The target is the acyl carrier protein of bacterial malonate decarboxylase. The site is a surface of strands and adjoining loops that mixes hydrophobic, polar and charged side chains.

Target sequence: METLRFRFDGRQALPAGEHHALVGVVASGNLEVLLERLPLDGAMEIHIVTAARGFGEIWQAVLGDFAARHPLRDLRISINDVGATPAVVSLRLSQALEALQESAP

The binder is a nanobody, with three variable loops (CDR1, CDR2 and CDR3) on a supporting framework.

Starting sequence: EVQLVESGGGLVQAGGSLRLSCAASGFTVSDYYMYWYRQAPGKQRVVVASIIDDGTIKYSNSVKGRFTISRDNAKNTVYLQMNSLKPEDTAVYYCARVRMDYWQFAYHWGQGTQVTVSS

The predicted pose of the binder on its target:
Amino acid sequence: METLRFRFDGRQALPAGEHHALVGVVASGNLEVLLERLPLDGAMEIHIVTAARGFGEIWQAVLGDFAARHPLRDLRISINDVGATPAVVSLRLSQALEALQESAP
Amino acid sequence: EVQLVESGGGLVQAGGSLRLSCAASGFTVSDYYMYWYRQAPGKQRVVVASIIDDGTIKYSNSVKGRFTISRDNAKNTVYLQMNSLKPEDTAVYYCARVRMDYWQFAYHWGQGTQVTVSS
């Protein structure tokens, strides 16, 4: 088990909506993603607990690509991963963003 | 059983102070991400302060410099000291816990405590 933390500068405000969104499951080859609206001084923070060790460079690449496409500010992304592929990670992150926005009043 | 009980709300004049308490049971507050949220009538619930397991503290810009979050591990209680209160701080204040461990994310909420700031 490995814990990783990443921080990216954001430039875009999150759309109005709920304070959090939760998608996915903790199961083999999958991940659970929690998004939270938090006062992070304009940052996107990503906190990961993963069953797979030694994939930090892959996480950096996948999450760096996500952050470049969605430079959102004041967002924490928390991930519980059980060996998900980059494609599954990207899918869950996109699903979570949609869920966060769907909660808008 | 996880429980969070907020107290200390009330009516106060603008410029005044209140201290909110969140008494926790069923878990240890220092092991979790702990949050204070507020919700004004007809508005969405928003975070105003957080303290996470490593002791890192964050505040929303609207309360920074006026509010202070703290925890007392011996009493298993999280506090929100609110100074220089303004009418726009009027809301129901909620304590929340987020489970951040490997097996599941989950929010647990208290019942809320009303804070009313008169002009």
């Amino acid at each position: 088990m490995e814990t990783l933390r990443f921080r990216f500068d954001g430039r875009q405000a999150l759309p109005a909506g709920e304070h959090h969104a939760l998608v996915g499951v903790v199961a083999s080859g999958n991940l659970e993603v929690l998004l939270e609206r938090l006062p992070l001084d304009g940052a996107m923070e990503i906190h990961i607990v993963t069953a797979a060790r030694g994939f930090g460079e892959i996480w950096q690449a996948v999450l760096g690509d996500f952050a470049a496409r969605h430079p959102l500010r004041d967002l924490r992304i928390s991930i519980n991963d059980v060996g998900a592929t980059p494609a599954v990670v990207s899918l869950r992150l996109s699903q979570a963003l949609e869920a966060l926005q769907e909660s808008a009043p | 059983e996880v429980q969070l009980v907020e107290s200390g709300g009330g009516l106060v004049q603008a410029g005044g102070s209140l201290r909110l308490s969140c008494a926790a049971s069923g878990f240890t507050v220092s092991d979790y991400y702990m949050y204070w949220y507020r919700q004004a009538p007809g508005k969405q619930r928003v975070v105003v302060a957080s303290i996470i397991d490593d002791g890192t503290i964050k505040y929303s810009n609207s309360v920074k410099g006026r509010f202070t979050i703290s925890r007392d591990n011996a009493k298993n209680t999280v506090y929100l000291q609110m100074n220089s209160l303004k009418p726009e701080d009027t809301a129901v204040y909620y304590c929340a816990r987020v489970r951040m461990d490997y097996w599941q994310f989950a929010y647990h909420w208290g019942q809320g405590t009303q804070v009313t700031v008169s002009s």

Residues are numbered sequentially along each chain, not by an antibody scheme. The target's strands supply Leu22 and Leu34, the acidic Glu32 and Glu36, the basic Arg5 and Arg76, and the polar His20, His47 and Asn80. Its loops add His19, Leu38, Pro39 and Asp41. All structures and binding changes here are computed predictions, not measurements.

## Mutant 1

Would changing the binder's Lys58 to Asn hurt how it sticks to the target?

No, it is predicted to help. Lys58, in CDR2, forms a salt bridge with target Asp41, whereas the shorter, neutral Asn only grazes target Pro39, Leu40 and Arg76. These contacts do not explain the gain, though removing a positive charge near target Arg76 may contribute. Asn58 is carried forward.

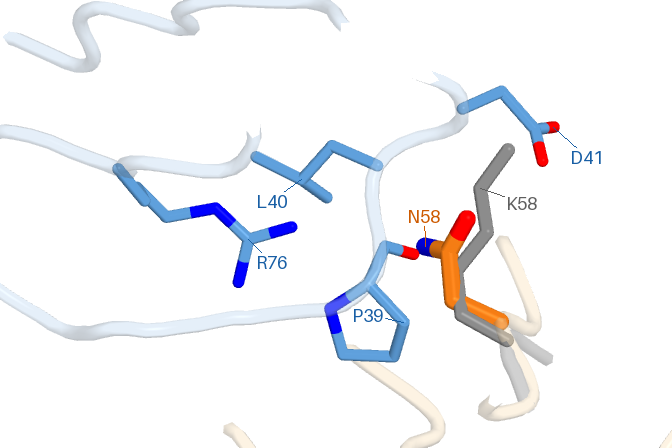
Lys58 to Asn, with the old side chain gray, the new one orange, and target Pro39, Leu40, Asp41 and Arg76 blue. Each close-up shows one of several predicted models, with close polar atoms joined by dashes; the description keeps to bonds found in a majority of the models.

## Mutant 2

Will Asp54 to Leu, Asn58 to Gln and Gln104 to Gly let the binder engage the target more strongly?

No, predicted binding is far weaker, and the binder cannot be placed reliably. Leucine cannot keep Asp54's salt bridge to target Arg5. That is a plausible cause, since the other two positions had only slight contact, but the substitutions are not tested separately.

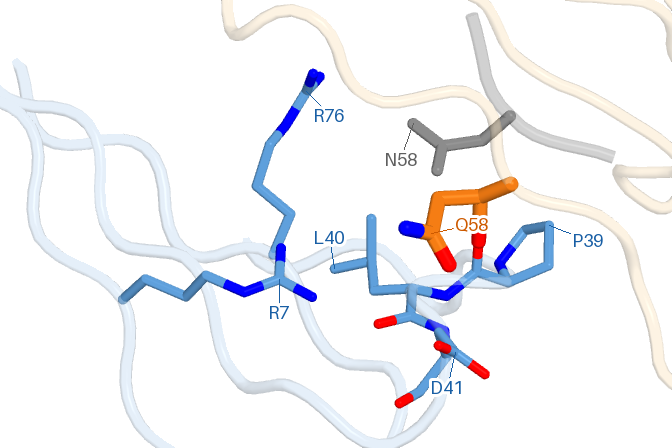
Asn58 to Gln, with target Arg7, Pro39, Leu40, Asp41 and Arg76.

## Mutant 3

What is the net effect of giving the best design so far Tyr33 to Trp, Tyr102 to Val and Tyr107 to Ser?

A large predicted loss, with no dependable model of the complex. Tyr33 had hydrogen bonds to target Arg5 and His47, Tyr102 lay against target Met1, and Tyr107 covered target His20, Leu34 and Glu36. Reshaping all three patches at once leaves the blame unassigned.

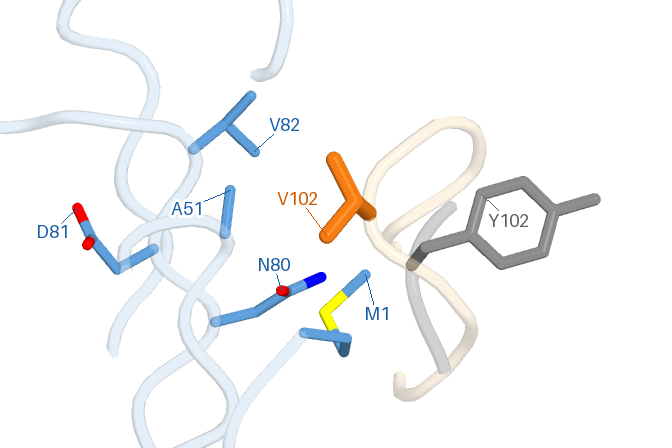
Tyr102 to Val, with target Met1, Ala51, Asn80, Asp81 and Val82.

## Mutant 4

Would Tyr35 to Leu, Met100 to Asn and Tyr102 to Ser hurt the binder's hold?

Yes, they are predicted to hurt, and the new contacts are uncertain. Leucine lacks the hydroxyl for Tyr35's hydrogen bond to target Glu36. The smaller polar residues at 100 and 102 may also give up packing against target Ser78 and Met1.

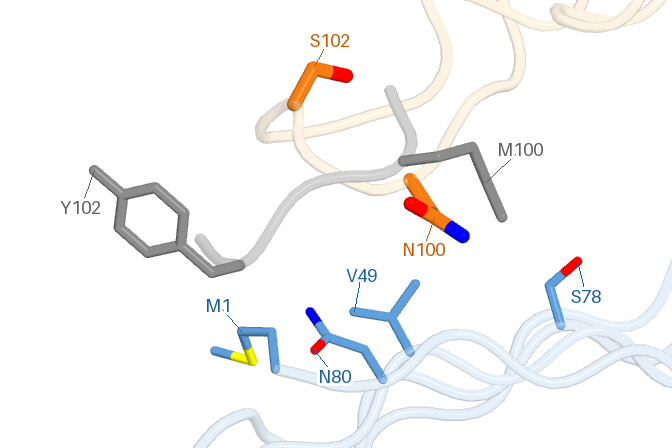
Tyr102 to Ser and Met100 to Asn, overlaid on the earlier pose, with target Met1, Val49, Ser78 and Asn80.

## Mutant 5

Will Arg99 to Gly, Met100 to Leu and Gln104 to Arg make the binder engage more strongly?

Yes, stronger binding is predicted. Within CDR3, position 100 shifts its packing from target Ser78 to Asn80, while 99 still has no stable contact and 104 only a glancing one. The backbone hydrogen bond to target Asn80 passes from binder Asp101 to Trp103, and binder Phe105 leaves target Val33. The loop may be settling differently, but no single substitution can be credited. All three are kept.

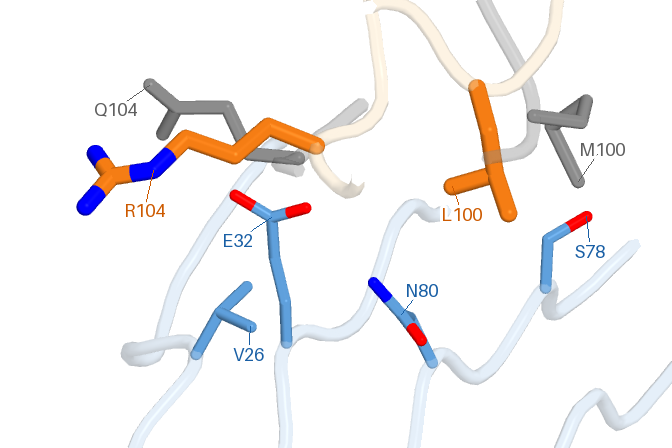
Met100 to Leu and Gln104 to Arg, with target Val26, Glu32, Ser78 and Asn80.

## Mutant 6

What is the net effect of Asn58 to Gly and Val98 to Ala on the best design so far?

A large loss in predicted binding. Both positions touch the target only lightly, before and after. Elsewhere, however, two hydrogen bonds vanish: binder Tyr33 to target Arg5, and binder Tyr35 to target Arg76. The trimmed side chains may have helped position those tyrosines.

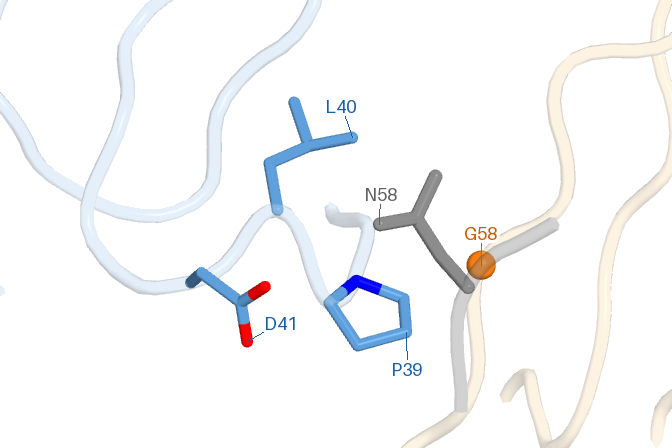
Asn58 to Gly, with target Pro39, Leu40 and Asp41.

## Mutant 7

Would Trp103 to Tyr and Phe105 to Asn hurt how the binder sticks?

Yes, weaker binding is expected. Phe105 nestles among target Leu22, Glu32, Leu34, Ser78, Ile79 and Asn80, and Trp103's backbone bonds to that same Asn80. Neither replacement keeps a lasting contact. A small amide is probably a poor substitute for a ring on this partly hydrophobic patch.

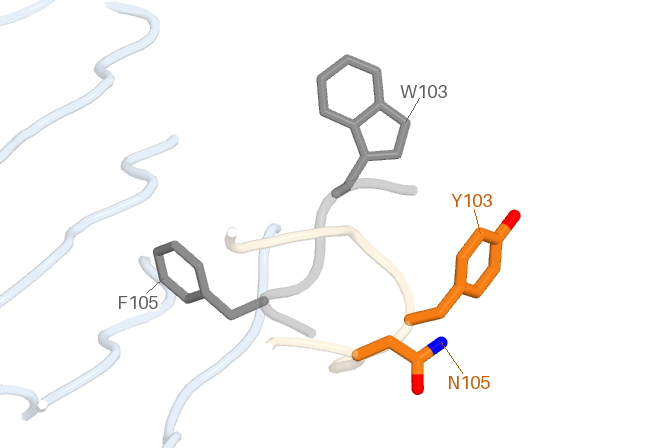
Phe105 to Asn and Trp103 to Tyr, with the old binder overlaid on the new pose and no target residue near enough to draw.

## Mutant 8

Will Tyr33 to Leu and Asp53 to Gly strengthen the binder's engagement?

No, it is predicted to be much weaker, and no trustworthy arrangement emerges. Both original residues hold target Arg5, Tyr33 by a hydrogen bond and Asp53 by a salt bridge. Neither replacement offers that arginine a polar side chain.

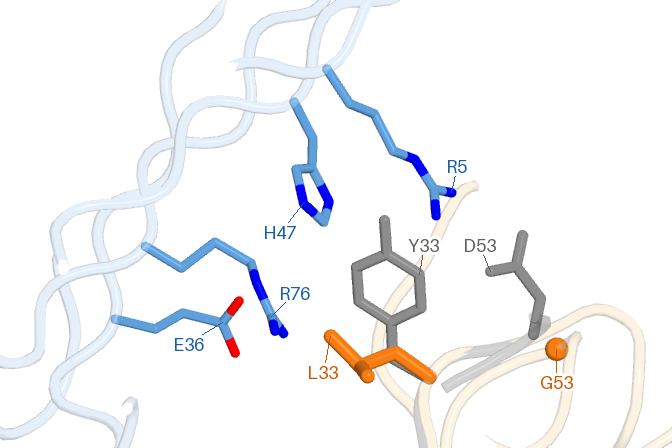
Tyr33 to Leu and Asp53 to Gly, overlaid on the earlier pose, with target Arg5, Glu36, His47 and Arg76.

## Mutant 9

What is the net effect when the best design so far takes Trp103 to Ser and Tyr107 to Ile?

A net gain in predicted binding. Ser103 keeps the hydrogen bond to target Asn80, which uses the backbone and needs no large ring. Ile107 still rests on target His20 but gives up tyrosine's contacts with target Leu34 and Glu36, including a hydrogen bond. The contacts do not explain the improvement. Both substitutions are carried forward.

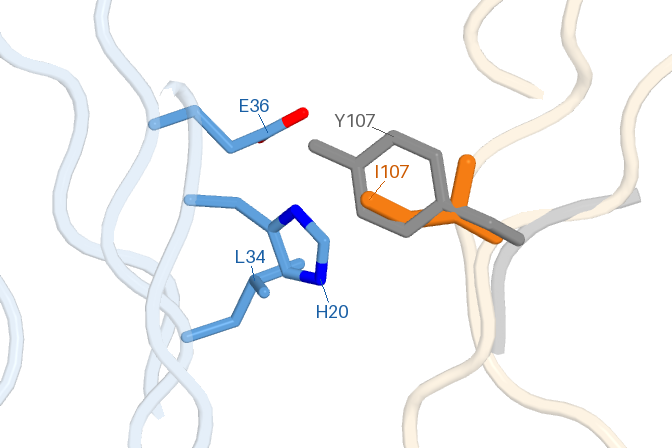
Tyr107 to Ile, with target His20, Leu34 and Glu36.

## Mutant 10

Would Ile52 to Glu hurt the binder's grip?

Yes, it is predicted to hurt. Ile52, in CDR2, only brushes the target, while Glu52 forms salt bridges with target Arg5 and Arg76. But it also sits near the like charge of target Glu45, and binder Tyr35 loses its hydrogen bond to target Arg76. Those costs may outweigh the new bridges.

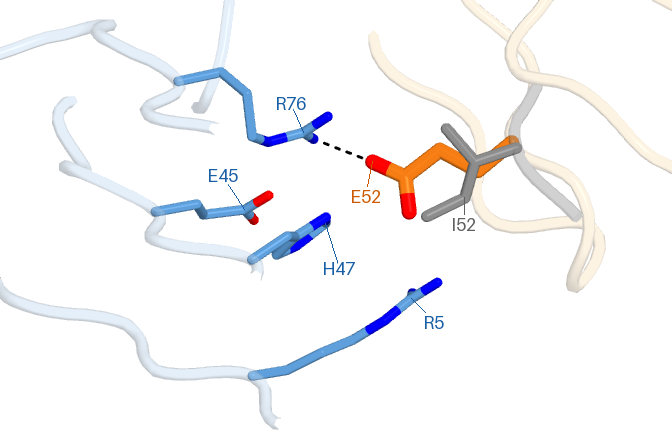
Ile52 to Glu, with target Arg5, Glu45, His47 and Arg76.

## Mutant 11

Will Tyr35 to Thr let the binder engage more strongly?

No, far less strongly, according to the prediction. Tyr35, in CDR1, hydrogen-bonds to target Glu36 and Arg76 and lies against target Glu36 and Leu38. Threonine makes no consistent contact. It has a hydroxyl too, but apparently lacks the reach.

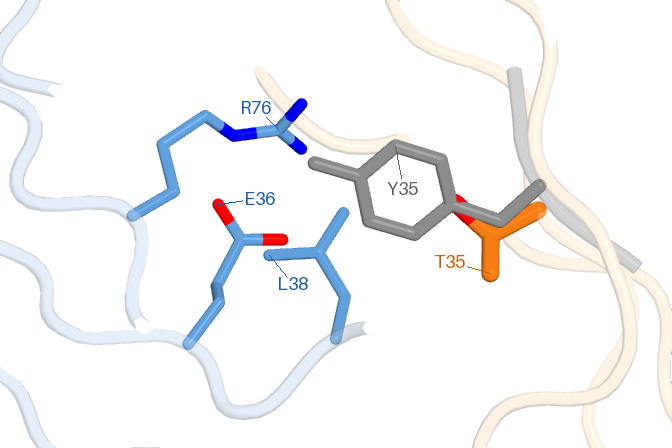
Tyr35 to Thr, with target Glu36, Leu38 and Arg76.

## Mutant 12

What is the net effect of Tyr59 to Phe, Ser103 to Pro and Phe105 to Val on the binder?

A large predicted loss, leaving its placement in doubt. Valine is probably too small to cover Phe105's patch around target Leu22 and Leu34. Proline restricts the backbone and removes its amide hydrogen just where Ser103 bonds to target Asn80. Tyr59 merely skimmed target Pro39.

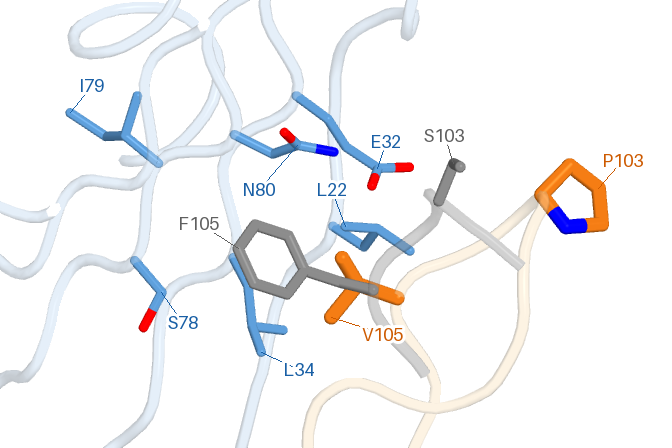
Phe105 to Val and Ser103 to Pro, overlaid on the earlier pose, with target Leu22, Glu32, Leu34 and Asn80.

## Mutant 13

Would Ile107 to His hurt how the binder sticks?

Yes, it is predicted to hurt badly, and no bound position is well supported. Ile107 offers target His20 a nonpolar surface, which the more polar histidine may not match. Since tyrosine also sat against that residue, a ring alone is unlikely to be the problem.

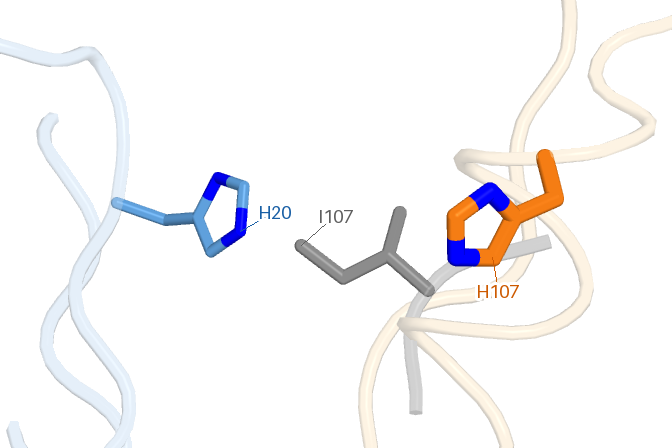
Ile107 to His, overlaid on the earlier pose, with target His20.

## Mutant 14

Will Tyr59 to Arg and Ile107 to Trp give the binder a stronger hold?

No, the modelled hold is far weaker. Position 59 still just grazes target Pro39. Trp107 keeps target His20 and adds Glu36, but binder Tyr35 stops packing against that glutamate and binder Trp109 leaves target His19. The bulky ring may displace its neighbors, though Arg59 could share the blame.

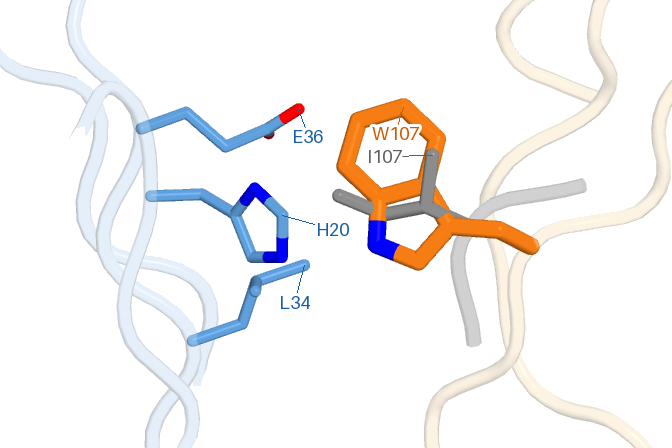
Ile107 to Trp, with target His20, Leu34 and Glu36.

## Mutant 15

What is the net effect of Phe105 to Pro on the best design so far?

A large loss in computed binding, with no reliable docking. Phe105 combines broad packing across the target's strands with a backbone hydrogen bond to target Glu32. Proline has neither an aromatic ring nor an amide hydrogen, so it may disrupt both.

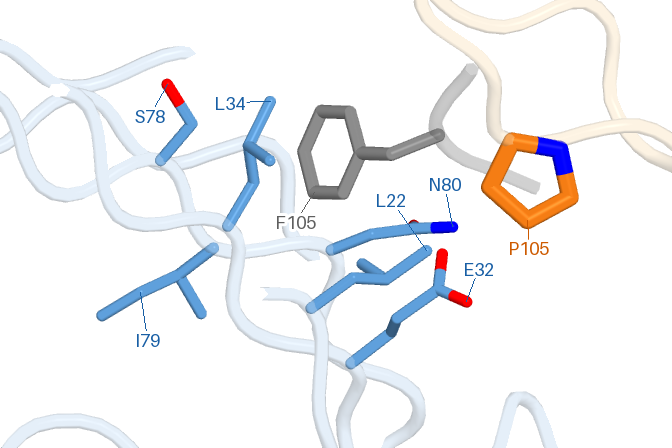
Phe105 to Pro, overlaid on the earlier pose, with target Leu22, Glu32, Leu34, Ser78, Ile79 and Asn80.

## Mutant 16

Would Tyr35 to Val hurt the binder's attachment?

Yes, severe weakening is predicted, and the complex becomes uncertain. Valine's side chain cannot hydrogen-bond to target Glu36 or Arg76. Together with the similarly shaped threonine, it suggests that a short branched residue, polar or not, cannot do Tyr35's job.

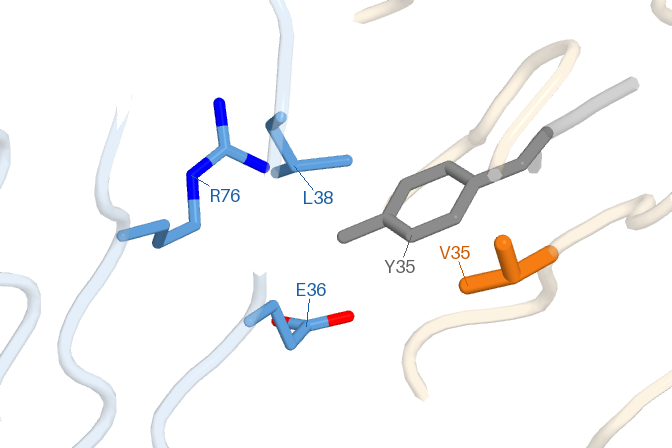
Tyr35 to Val, with target Glu36, Leu38 and Arg76.

## Mutant 17

Will Tyr33 to Arg, Asn58 to Gly and Ser103 to Gly let the binder engage more strongly?

No, much weaker engagement is predicted. Arg33 trades tyrosine's contacts for a salt bridge to target Glu36 and a hydrogen bond to target Ser78, but brings positive charge close to target Arg76. Binder Tyr35 loses its bond to that arginine, and binder Ser60 leaves target Pro39. Gly103 keeps its backbone bond. Repulsion may matter, as may Gly58, which also accompanies the loss of Tyr35's bond in mutant 6.

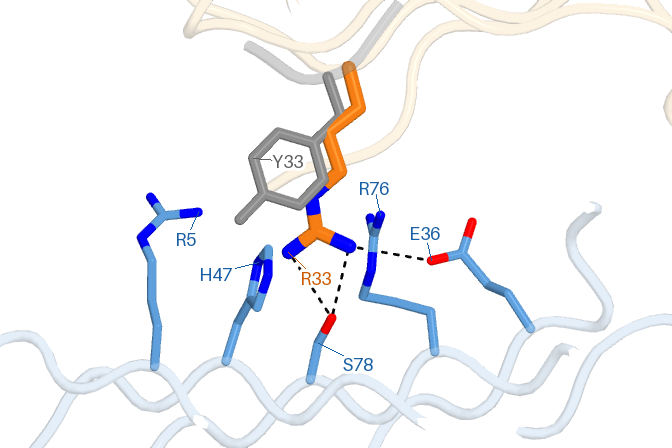
Tyr33 to Arg, with target Arg5, Glu36, His47, Arg76 and Ser78.

## Mutant 18

What is the net effect of Tyr33 to Asn, Asp54 to Tyr and Arg104 to Asn on the binder?

A large predicted loss, with the new interface unresolved. The mutant removes the charges behind two salt bridges: Asp54's to target Arg5, and the one Arg104 now makes to target Glu32. It also takes Tyr33's ring away from target His47 and Arg76. Any of these could contribute.

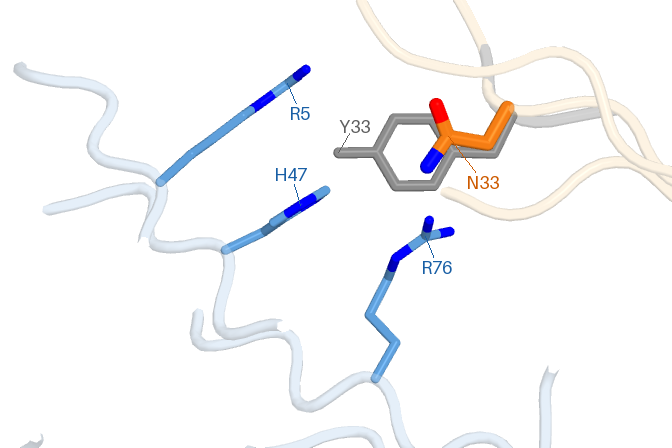
Tyr33 to Asn, overlaid on the earlier pose, with target Arg5, His47 and Arg76.

## Mutant 19

Would Tyr33 to Glu and Asp53 to Trp hurt how the binder sticks?

Yes, they are expected to hurt greatly, and no convincing complex forms in the model. Glutamate might suit the nearby target arginines, but it lacks Tyr33's flat packing surface. Tryptophan, meanwhile, puts uncharged bulk where Asp53 paired with target Arg5.

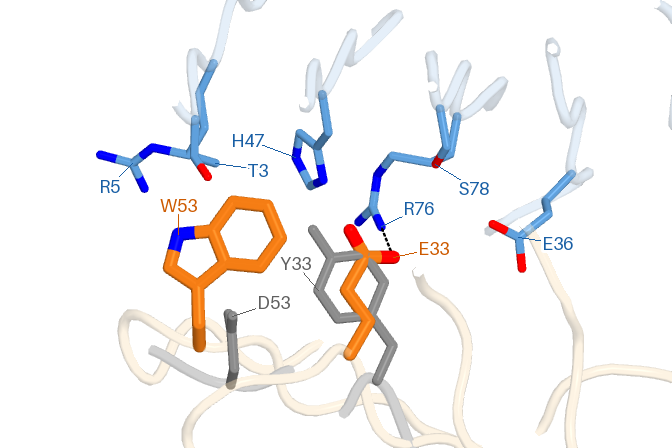
Tyr33 to Glu and Asp53 to Trp, with target Thr3, Arg5, Glu36, His47, Arg76 and Ser78.

## What the predictions favor

The best design overall is mutant 9, predicted to bind far better than the start, with moderate confidence in its modelled interface. It carries Lys58 to Asn, Arg99 to Gly, Met100 to Leu, Trp103 to Ser, Gln104 to Arg and Tyr107 to Ile.

Final sequence: EVQLVESGGGLVQAGGSLRLSCAASGFTVSDYYMYWYRQAPGKQRVVVASIIDDGTINYSNSVKGRFTISRDNAKNTVYLQMNSLKPEDTAVYYCARVGLDYSRFAIHWGQGTQVTVSS

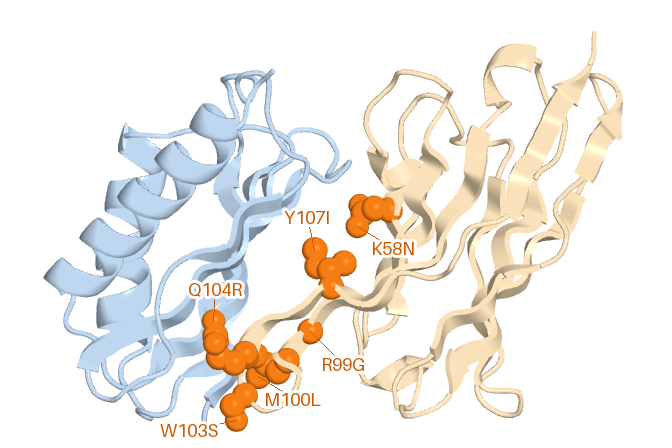
The final complex, with the target pale blue, the binder pale orange and side chains that differ from the start as orange spheres.

The predictions favor a binder with aromatic anchors: Tyr35 reaching target Glu36 and Arg76, Phe105 covering the patch around target Leu22 and Leu34, and probably Tyr33 holding target Arg5 and His47. Single substitutions support the first two, while Tyr33 changes only alongside other residues.

Around these, the favored design pairs Asp53 and Asp54 with target Arg5, Arg104 with target Glu32, and framework Lys64 with target Asp41. It has neutral Asn at 58 and nonpolar Leu100 and Ile107 against target Asn80 and His20, respectively. Position 103 works through its backbone and can be small.

The predictions argue against shortening the anchors, proline at 105, histidine at 107 and, less directly, glycine at 58. They also caution against adding a charge beside a like charge on the target, even when it brings a new salt bridge.